# Mutating an antibody Fv against a DUF2283 protein

The antibody Fv covered a surface of short strands and their flanking loops on a DUF2283 domain-containing protein from Micrococcales. Alanines, valines and tyrosines lay along the strands, and the loops carried many aspartates and glutamates.

Target: MSVPHVAIDTEADAAYVYLVPEIEDDEAAQSLVVEVPGGEITIDLDEEGRVLGFEIVGAAALLRPETLEDAEDVTD

Starting Fv: VH: QVQLVQSGAEVKQPGSSVKVSCKTSGDTFRDYSINWVRQAPGQGLEWMGGIRLNRGTTKYAQRFQGRLLITADESATSVYMELSSLRSDDTAVYYCARSRPLPGLRGSLLYWGQGTLVTVSS VL: DIQMTQSPSSLSASVGDRVTITCRASQGLLRDLAWYQQKPGKVPKLLIYAASRLQSGVPSRFSGSGSGTDFTLTISSLQPEDVATYYCQKDYKGLLTFGQGTKVDIK

Predicted complex (target, then binder):
């Protein structure tokens, strides 16, 4: 799969922006939470300090409609 | 709608093994996790292990390593747990539970099977 | 590895009371903490994920808060249907751990 890639779960109102094709459960060595009006953005870093991706909670408020429309919908 | 349907109750003798199935329906086989959680009579929930689908990667609680094997059969849309060397204190209800697929959400168990009672008696 | 301790182990309260249940981790966690409700004879049900996010269909009287080592589930006004055992659960790099549970009854 090509990156960057955006996936969204509309029920959870959350999205993930992948900067790598896949992320293992133990690959994020550090996660930094940034609170913003409307939600939170979490930066996931690997053990070398490189960015794996961004978790976006409050996705409907924080992402523009164009981004939401193009995201892969993974809602159940 | 996503559903997890487990195999039926079992009565086992000490020293034997049990294999419990968990069939998923209402979804595609995506990059989420299926976890096994048990509950002995009158006791709390105990995580045993899980499998991340599409990866096949398994993780086990330390106390079950060596006795627990979790496998998946994508063609049958099913996940299995096999617990060997059964003892009387393995008597419990065994649940499978499924997460969401997004990173950061895979550790929350949204869908639960109905549970499978396994009784170990001589 | 990480131990999860719930407090109290049981409680009795009146309908309408505010109920607070705590969950303490032996070391600091990200917000990868969930709360579950299990009514007698039923399967567990997810209430709260990501420490503070309310699962769809869960009444708004339930809320979660906390970070680091200390997390709280609050029922703002206890109802008869809330008689259940409540569990916290953490996720650390794909390894899950449940608290020992808190039994909530109506007196």
């Amino acid at each position: 799969m090509s990156v960057p890639h955006v996936a969204i779960d509309t029920e959870a109102d959350a999205a993930y922006v992948y900067l790598v094709p896949e992320i293992e459960d133990d690959e994020a060595a550090q996660s930094l939470v940034v609170e913003v009006p409307g939600g939170e953005i979490t930066i996931d870093l690997d053990e070398e300090g490189r960015v794996l991706g961004f978790e976006i909670v409050g996705a409907a408020a924080l992402l523009r409609p164009e981004t939401l429309e193009d995201a892969e919908d993974v809602t159940d | 709608q996503v559903q997890l349907v487990q195999s039926g109750a079992e009565v086992k003798q000490p020293g034997s093994s049990v294999k419990v199935s968990c069939k998923t329906s209402g979804d595609t086989f995506r990059d989420y996790s299926i976890n096994w959680v048990r509950q002995a009579p009158g006791q709390g929930l105990e995580w045993m292990g899980g499998i991340r689908l599409n990866r096949g990667t398994t993780k086990y609680a330390q106390r079950f390593q060596g006795r627990l094997l979790i496998t998946a059969d994508e063609s049958a849309t099913s996940v299995y747990m096999e617990l060997s060397s059964l003892r009387s204190d393995d008597t419990a209800v065994y649940y499978c539970a499924r997460s969401r697929p997004l990173p950061g959400l895979r550790g929350s168990l949204l869908y639960w099977g109905q549970g499978t009672l396994v009784t170990v008696s001589s | 590895d990480i131990q999860m301790t719930q407090s109290p182990s049981s409680l009795s309260a009146s309908v309408g009371d505010r109920v607070t249940i705590t969950c303490r981790a032996s070391q600091g966690l990200l917000r990868d903490l969930a709360w579950y409700q299990q009514k007698p004879g039923k399967v567990p049900k997810l209430l709260i994920y990501a420490a503070s996010r309310l699962q769809s269909g869960v009444p708004s009287r339930f809320s979660g808060s906390g970070s680091g080592t200390d997390f709280t589930l609050t029922i703002s006004s206890l109802q008869p249907e809330d008689v259940a055992t409540y569990y916290c659960q953490k996720d650390y790099k794909g390894l899950l751990t449940f608290g020992q549970g808190t039994k909530v009854d109506i007196k």

All structures and effects on binding described here came from computation, not experiment. Binder residues carry H: or L: for the heavy or light chain, target residues have no prefix, and numbering is sequential along each chain. Each candidate was made from the baseline, the best design up to that point.

## 1. H:R98E + H:L102Q

In CDR-H3, H:R98 formed a salt bridge with D76, while H:L102 lay against A7, D9, A14, A15 and V74. Predicted binding was far weaker than for the baseline. No reliable pose emerged, though an acid facing D76 and an amide on a largely nonpolar patch were both plausible liabilities.

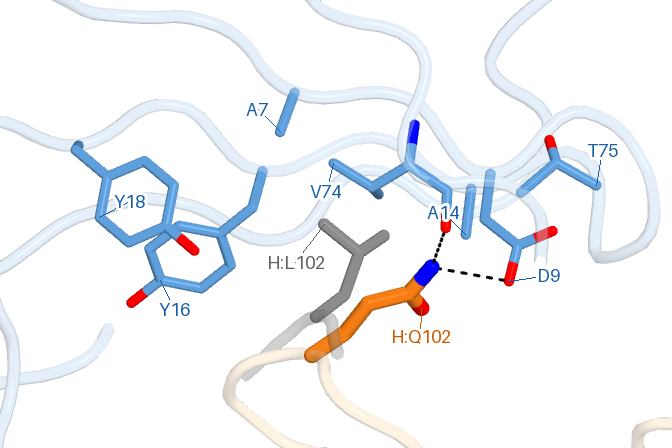
H:L102Q near A7, A14 and V74, with the old side chain gray, the new one orange and target residues blue. The close-ups each come from a single predicted structure, whose polar contacts are dashed; only those that persist from model to model count as bonds in the text.

## 2. H:L105V + L:G94A

H:L105 in CDR-H3 grazed A12, A14 and E55, and L:G94 in CDR-L3 grazed D25. Against the baseline, this candidate ranked far lower for computed binding. L:A94 settled against D25, H:V105 lost A12, and H:Y111 lost its hydrogen bond to D76. These small changes did not explain so large a drop.

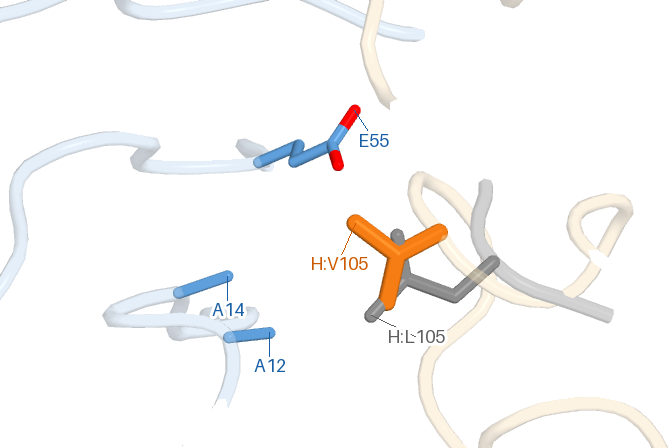
H:L105V beside A12, A14 and E55.

## 3. H:R30W + L:Y49F

H:R30 in CDR-H1 touched V74 and framework L:Y49 touched A12, each hydrogen-bonding to its partner's backbone. The candidate was expected to bind about on par with the baseline, which was retained. The tryptophan found no steady partner, while the phenylalanine stayed on A12. Both hydrogen bonds disappeared, as did that of H:Y111 to D76, suggesting that none was essential.

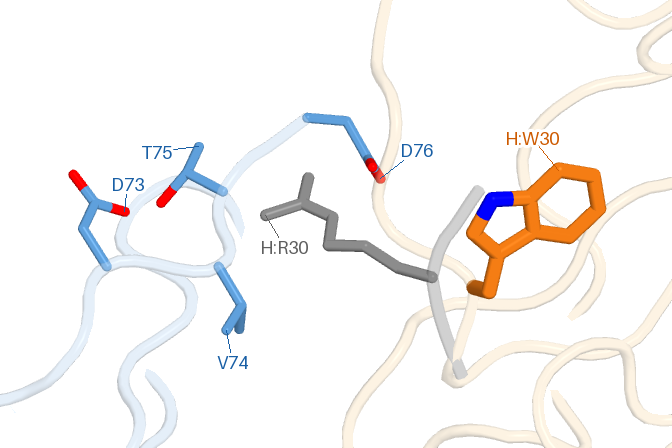
H:R30W near V74, T75 and D76.

## 4. H:R100Y + H:L102F

H:R100 in CDR-H3 paired with D9 and E11 and touched A12, while H:L102 covered the alanine patch. With these mutations, the binder was predicted to underperform the baseline badly. It could not be placed with confidence, so lost charge pairing and crowding by the rings were only conjectures.

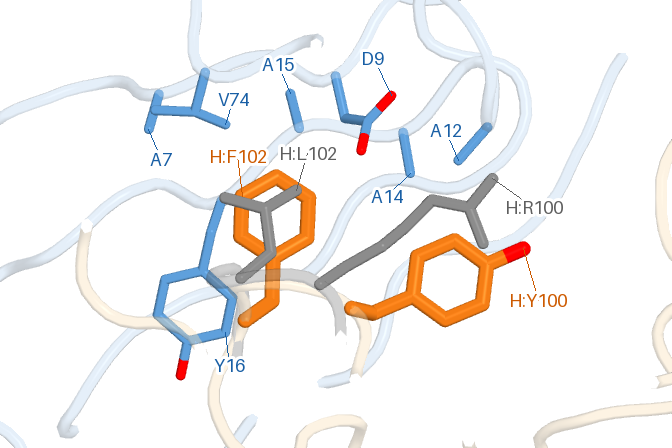
H:R100Y + H:L102F among D9, A12, A14 and V74.

## 5. H:P103Q + L:K93R

H:P103 in CDR-H3 rested on Y16 and Y18, and L:K93 in CDR-L3 on D26. The prediction was a gain in binding, and both mutations entered the baseline. H:Q103 kept the tyrosines and reached I23. L:R93 added a hydrogen bond to the D26 backbone and a salt bridge with E47. Greater reach at either position may have outweighed the lost bridge from H:R106 to D25.

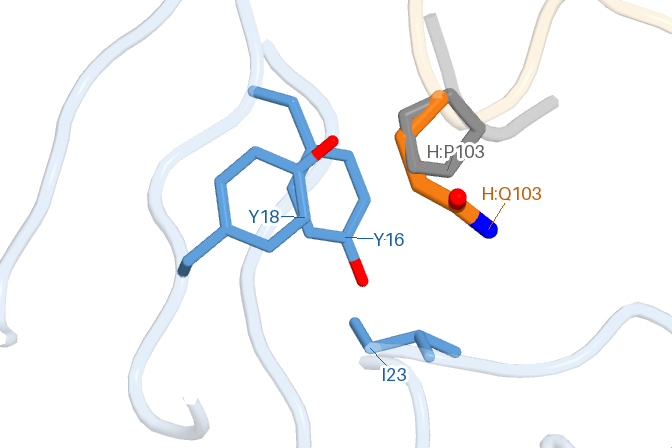
H:P103Q with Y16, Y18 and I23.

## 6. H:G104H + H:Y111D

In CDR-H3, H:G104 only brushed E55, and H:Y111 hydrogen-bonded to D76. Modelled binding came out weaker than the baseline's. The histidine contacted Y16 and E55 and hydrogen-bonded to D44, but H:L102 lost I8 and D9, and H:Q103 lost Y18. The added bulk perhaps displaced those neighbours, and H:D111, now without a partner, may have been repelled by D76.

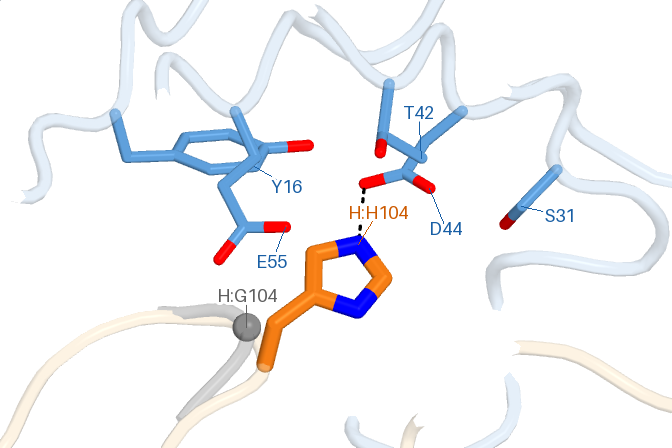
H:G104H near Y16, D44 and E55.

## 7. L:S56N + L:R93Y

L:S56 in CDR-L2 skimmed E11, whereas L:R93 held D26 and E47. The candidate ranked far below the baseline for predicted binding. L:N56 remained marginal, L:Y93 touched only A28, and H:K59 lost its salt bridge to D26. Removing a cation from this acidic corner was the likelier cause.

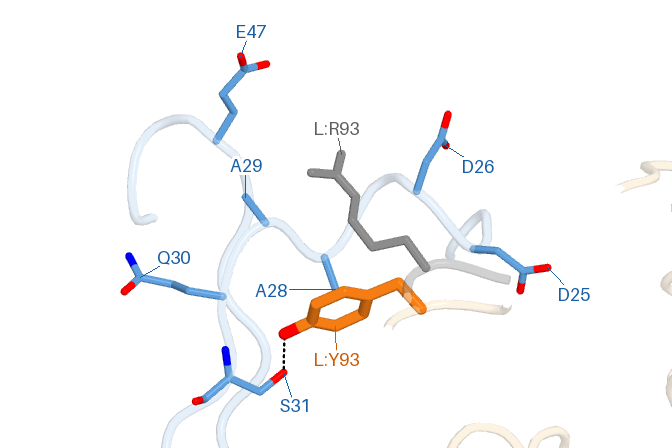
L:R93Y near D26, A28 and E47.

## 8. H:L102F + L:Y49F

H:L102 occupied the alanine patch, now including I8, and L:Y49 bonded to the A12 backbone. Much weaker binding was expected than for the baseline. The pose shifted: H:F102 traded D9 for Y16, L:F49 moved to V57, and H:R100 lost its bridge to D9. Since L:Y49F had been tolerated in candidate 3, albeit in other company, suspicion fell on an oversized ring at H:102.

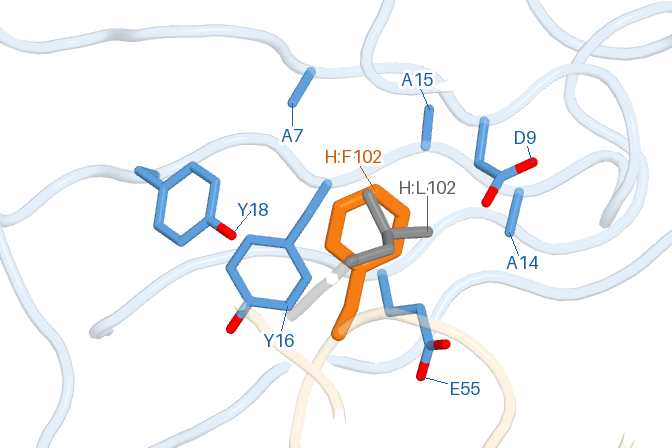
H:L102F beside A7, A14, A15 and Y16.

## 9. H:Q103T + L:L30I

H:Q103 spanned Y16, Y18 and I23, and L:L30 in CDR-L1 leaned on S31. Carrying this pair, the binder was predicted to trail the baseline. Neither new side chain kept a steady contact. Threonine, short and branched, probably could not lie along the tyrosines, although the two effects were not separated.

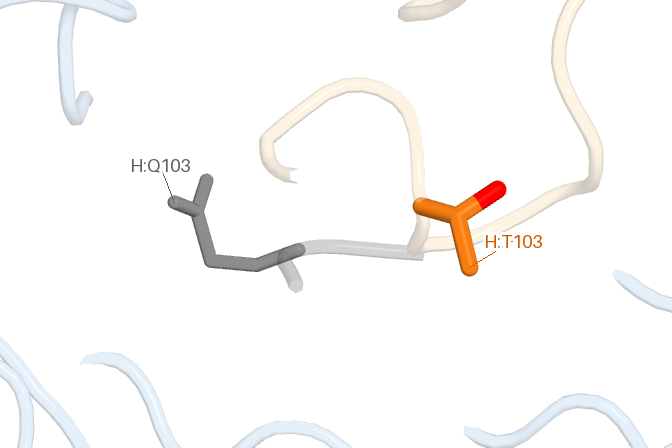
H:Q103T, with the previous binder superimposed on the new pose.

## 10. H:R100E + L:D32N

H:R100 bridged to D9 and touched A12, while L:D32 in CDR-L1 sat near the like-charged E55. The computed verdict on binding was a large loss. There was no trustworthy pose to inspect, but a glutamate facing D9 and E11 could have overwhelmed any relief from neutralizing L:D32.

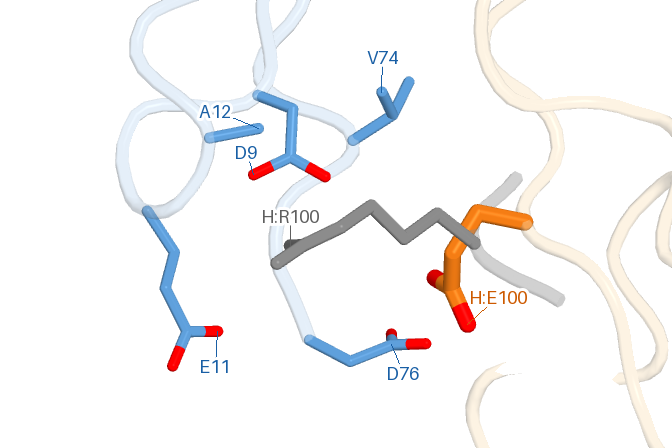
H:R100E near D9, E11 and A12.

## 11. H:Q103F + L:S56N

H:Q103 contacted Y16, Y18 and I23, and L:S56 hardly reached E11. Binding looked weaker in the model than for the baseline. Yet H:F103 kept those partners, added A28 and made a backbone hydrogen bond to Y18. The cost may have arisen nearby, where H:L102 lost I8 and D9, as in candidate 6.

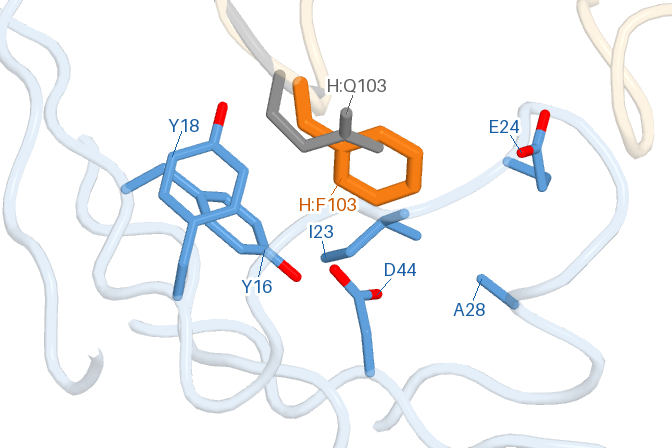
H:Q103F with Y16, Y18, I23 and A28.

## 12. H:Y111S + L:R31K

H:Y111 bonded to D76, and L:R31 in CDR-L1 lay on V33 and paired with E40. The candidate ranked about equal to the baseline for predicted binding and was not kept. H:S111 let go of D76, but H:Y32 took over, and L:K31 paired with E55 instead. These exchanges apparently balanced out.

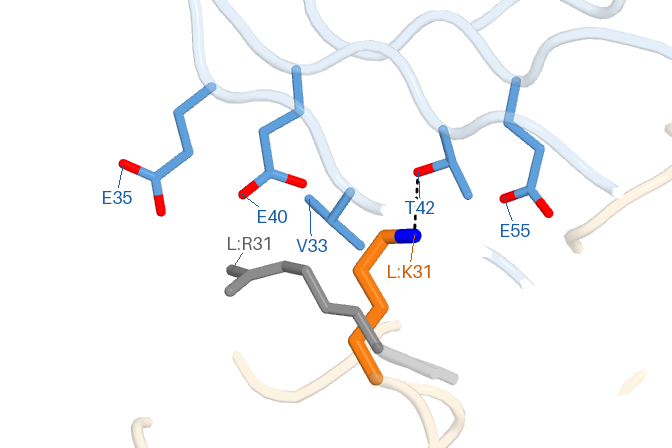
L:R31K near V33, E40 and E55.

## 13. H:S33R + L:D91F

Neither H:S33 in CDR-H1 nor L:D91 in CDR-L3 had a steady target contact. The candidate was expected to bind more strongly than the baseline and replaced it. H:R33 formed a salt bridge with D25. L:F91 stayed off the target, while L:D32 no longer crowded E55. Both mutations made the binder more positive, which plausibly suited this acidic surface.

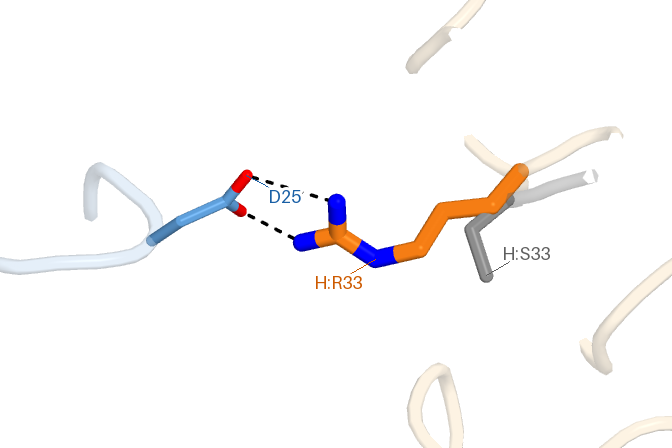
H:S33R beside D25.

## 14. L:L30I + L:L95I

L:L30 touched S31, and L:L95 in CDR-L3 had no consistent target partner. With both isoleucines, the design was predicted to outbind the baseline, so both were carried forward. L:I30 lay on A28 and Q30, L:L29 made a main-chain hydrogen bond with S31, and L:Y92 bonded to the A29 backbone. The light chain seemed better seated along this strand. L:L30I had made no such contacts in candidate 9, so its effect probably depended on the surrounding sequence.

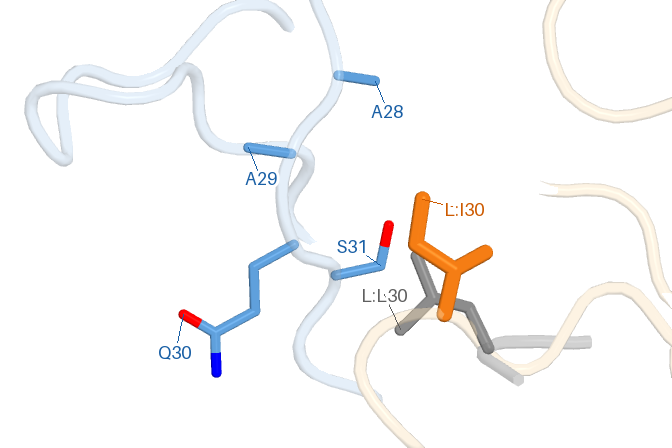
L:L30I along A28, A29, Q30 and S31.

## 15. H:R98Y + L:I30E

H:R98 paired with D76, and L:I30 rested on A28 and Q30. The prediction was a steep loss of binding. H:Y98 scarcely met D76, and H:R30 lost its bonds to V74 and D76. L:E30 shifted to V33 and a backbone hydrogen bond with S31. Losing a cation and adding an acid may both have hurt.

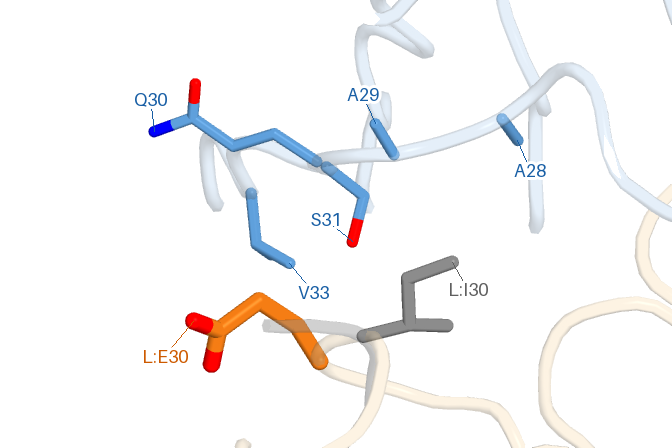
L:I30E near A28, Q30, S31 and V33.

## 16. L:S56Y + L:Y92I

L:S56 grazed E11, while L:Y92 in CDR-L3 covered A29 and bonded to its backbone. Computed binding fell below the baseline's. L:Y56 stayed peripheral, L:I92 left the target, and the L:L29 bond to S31 disappeared. The tyrosine at L:92 had probably helped hold both light-chain loops against the strand.

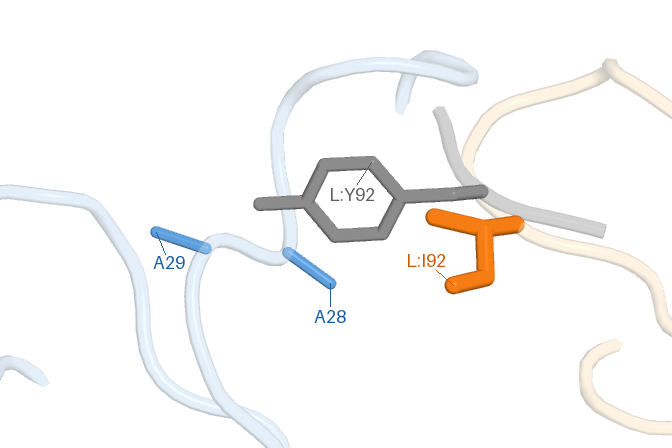
L:Y92I beside A28 and A29.

## The final design and what the target favored

Candidate 14 was the best overall, with far better predicted binding than the start and a confidently modelled interface. It carried H:S33R + H:P103Q + L:L30I + L:D91F + L:K93R + L:L95I.

Final Fv: VH: QVQLVQSGAEVKQPGSSVKVSCKTSGDTFRDYRINWVRQAPGQGLEWMGGIRLNRGTTKYAQRFQGRLLITADESATSVYMELSSLRSDDTAVYYCARSRPLQGLRGSLLYWGQGTLVTVSS VL: DIQMTQSPSSLSASVGDRVTITCRASQGLIRDLAWYQQKPGKVPKLLIYAASRLQSGVPSRFSGSGSGTDFTLTISSLQPEDVATYYCQKFYRGILTFGQGTKVDIK

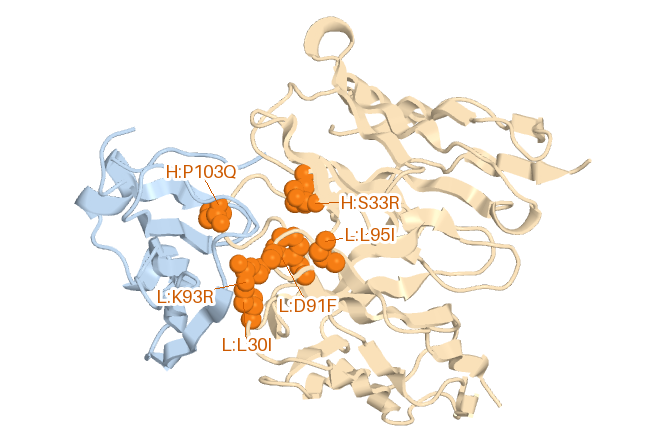
The final complex, with the target pale blue, the binder pale orange and side chains that differ from the start as orange spheres.

Because mutations came in pairs, preferences at single positions remained inferences. The predictions favored cations around a compact hydrophobic contact: H:R98 at D76, H:R100 at D9 and E11, H:R33 at D25, and L:R93 at D26 and E47. H:R52, H:R55 and H:K59, never mutated, also engaged the acidic loop from E22 to D26. Leucine suited the alanine patch at H:102, glutamine suited the tyrosines at H:103, and L:I30 with L:Y92 suited the stretch from A28 to S31.

H:R30, H:Y111, L:R31 and L:Y49 each tolerated a replacement. The predictions argued against adding acids, removing the arginines at H:98, H:100 or L:93, and placing rings at H:102 through H:104, even where a ring made new contacts of its own.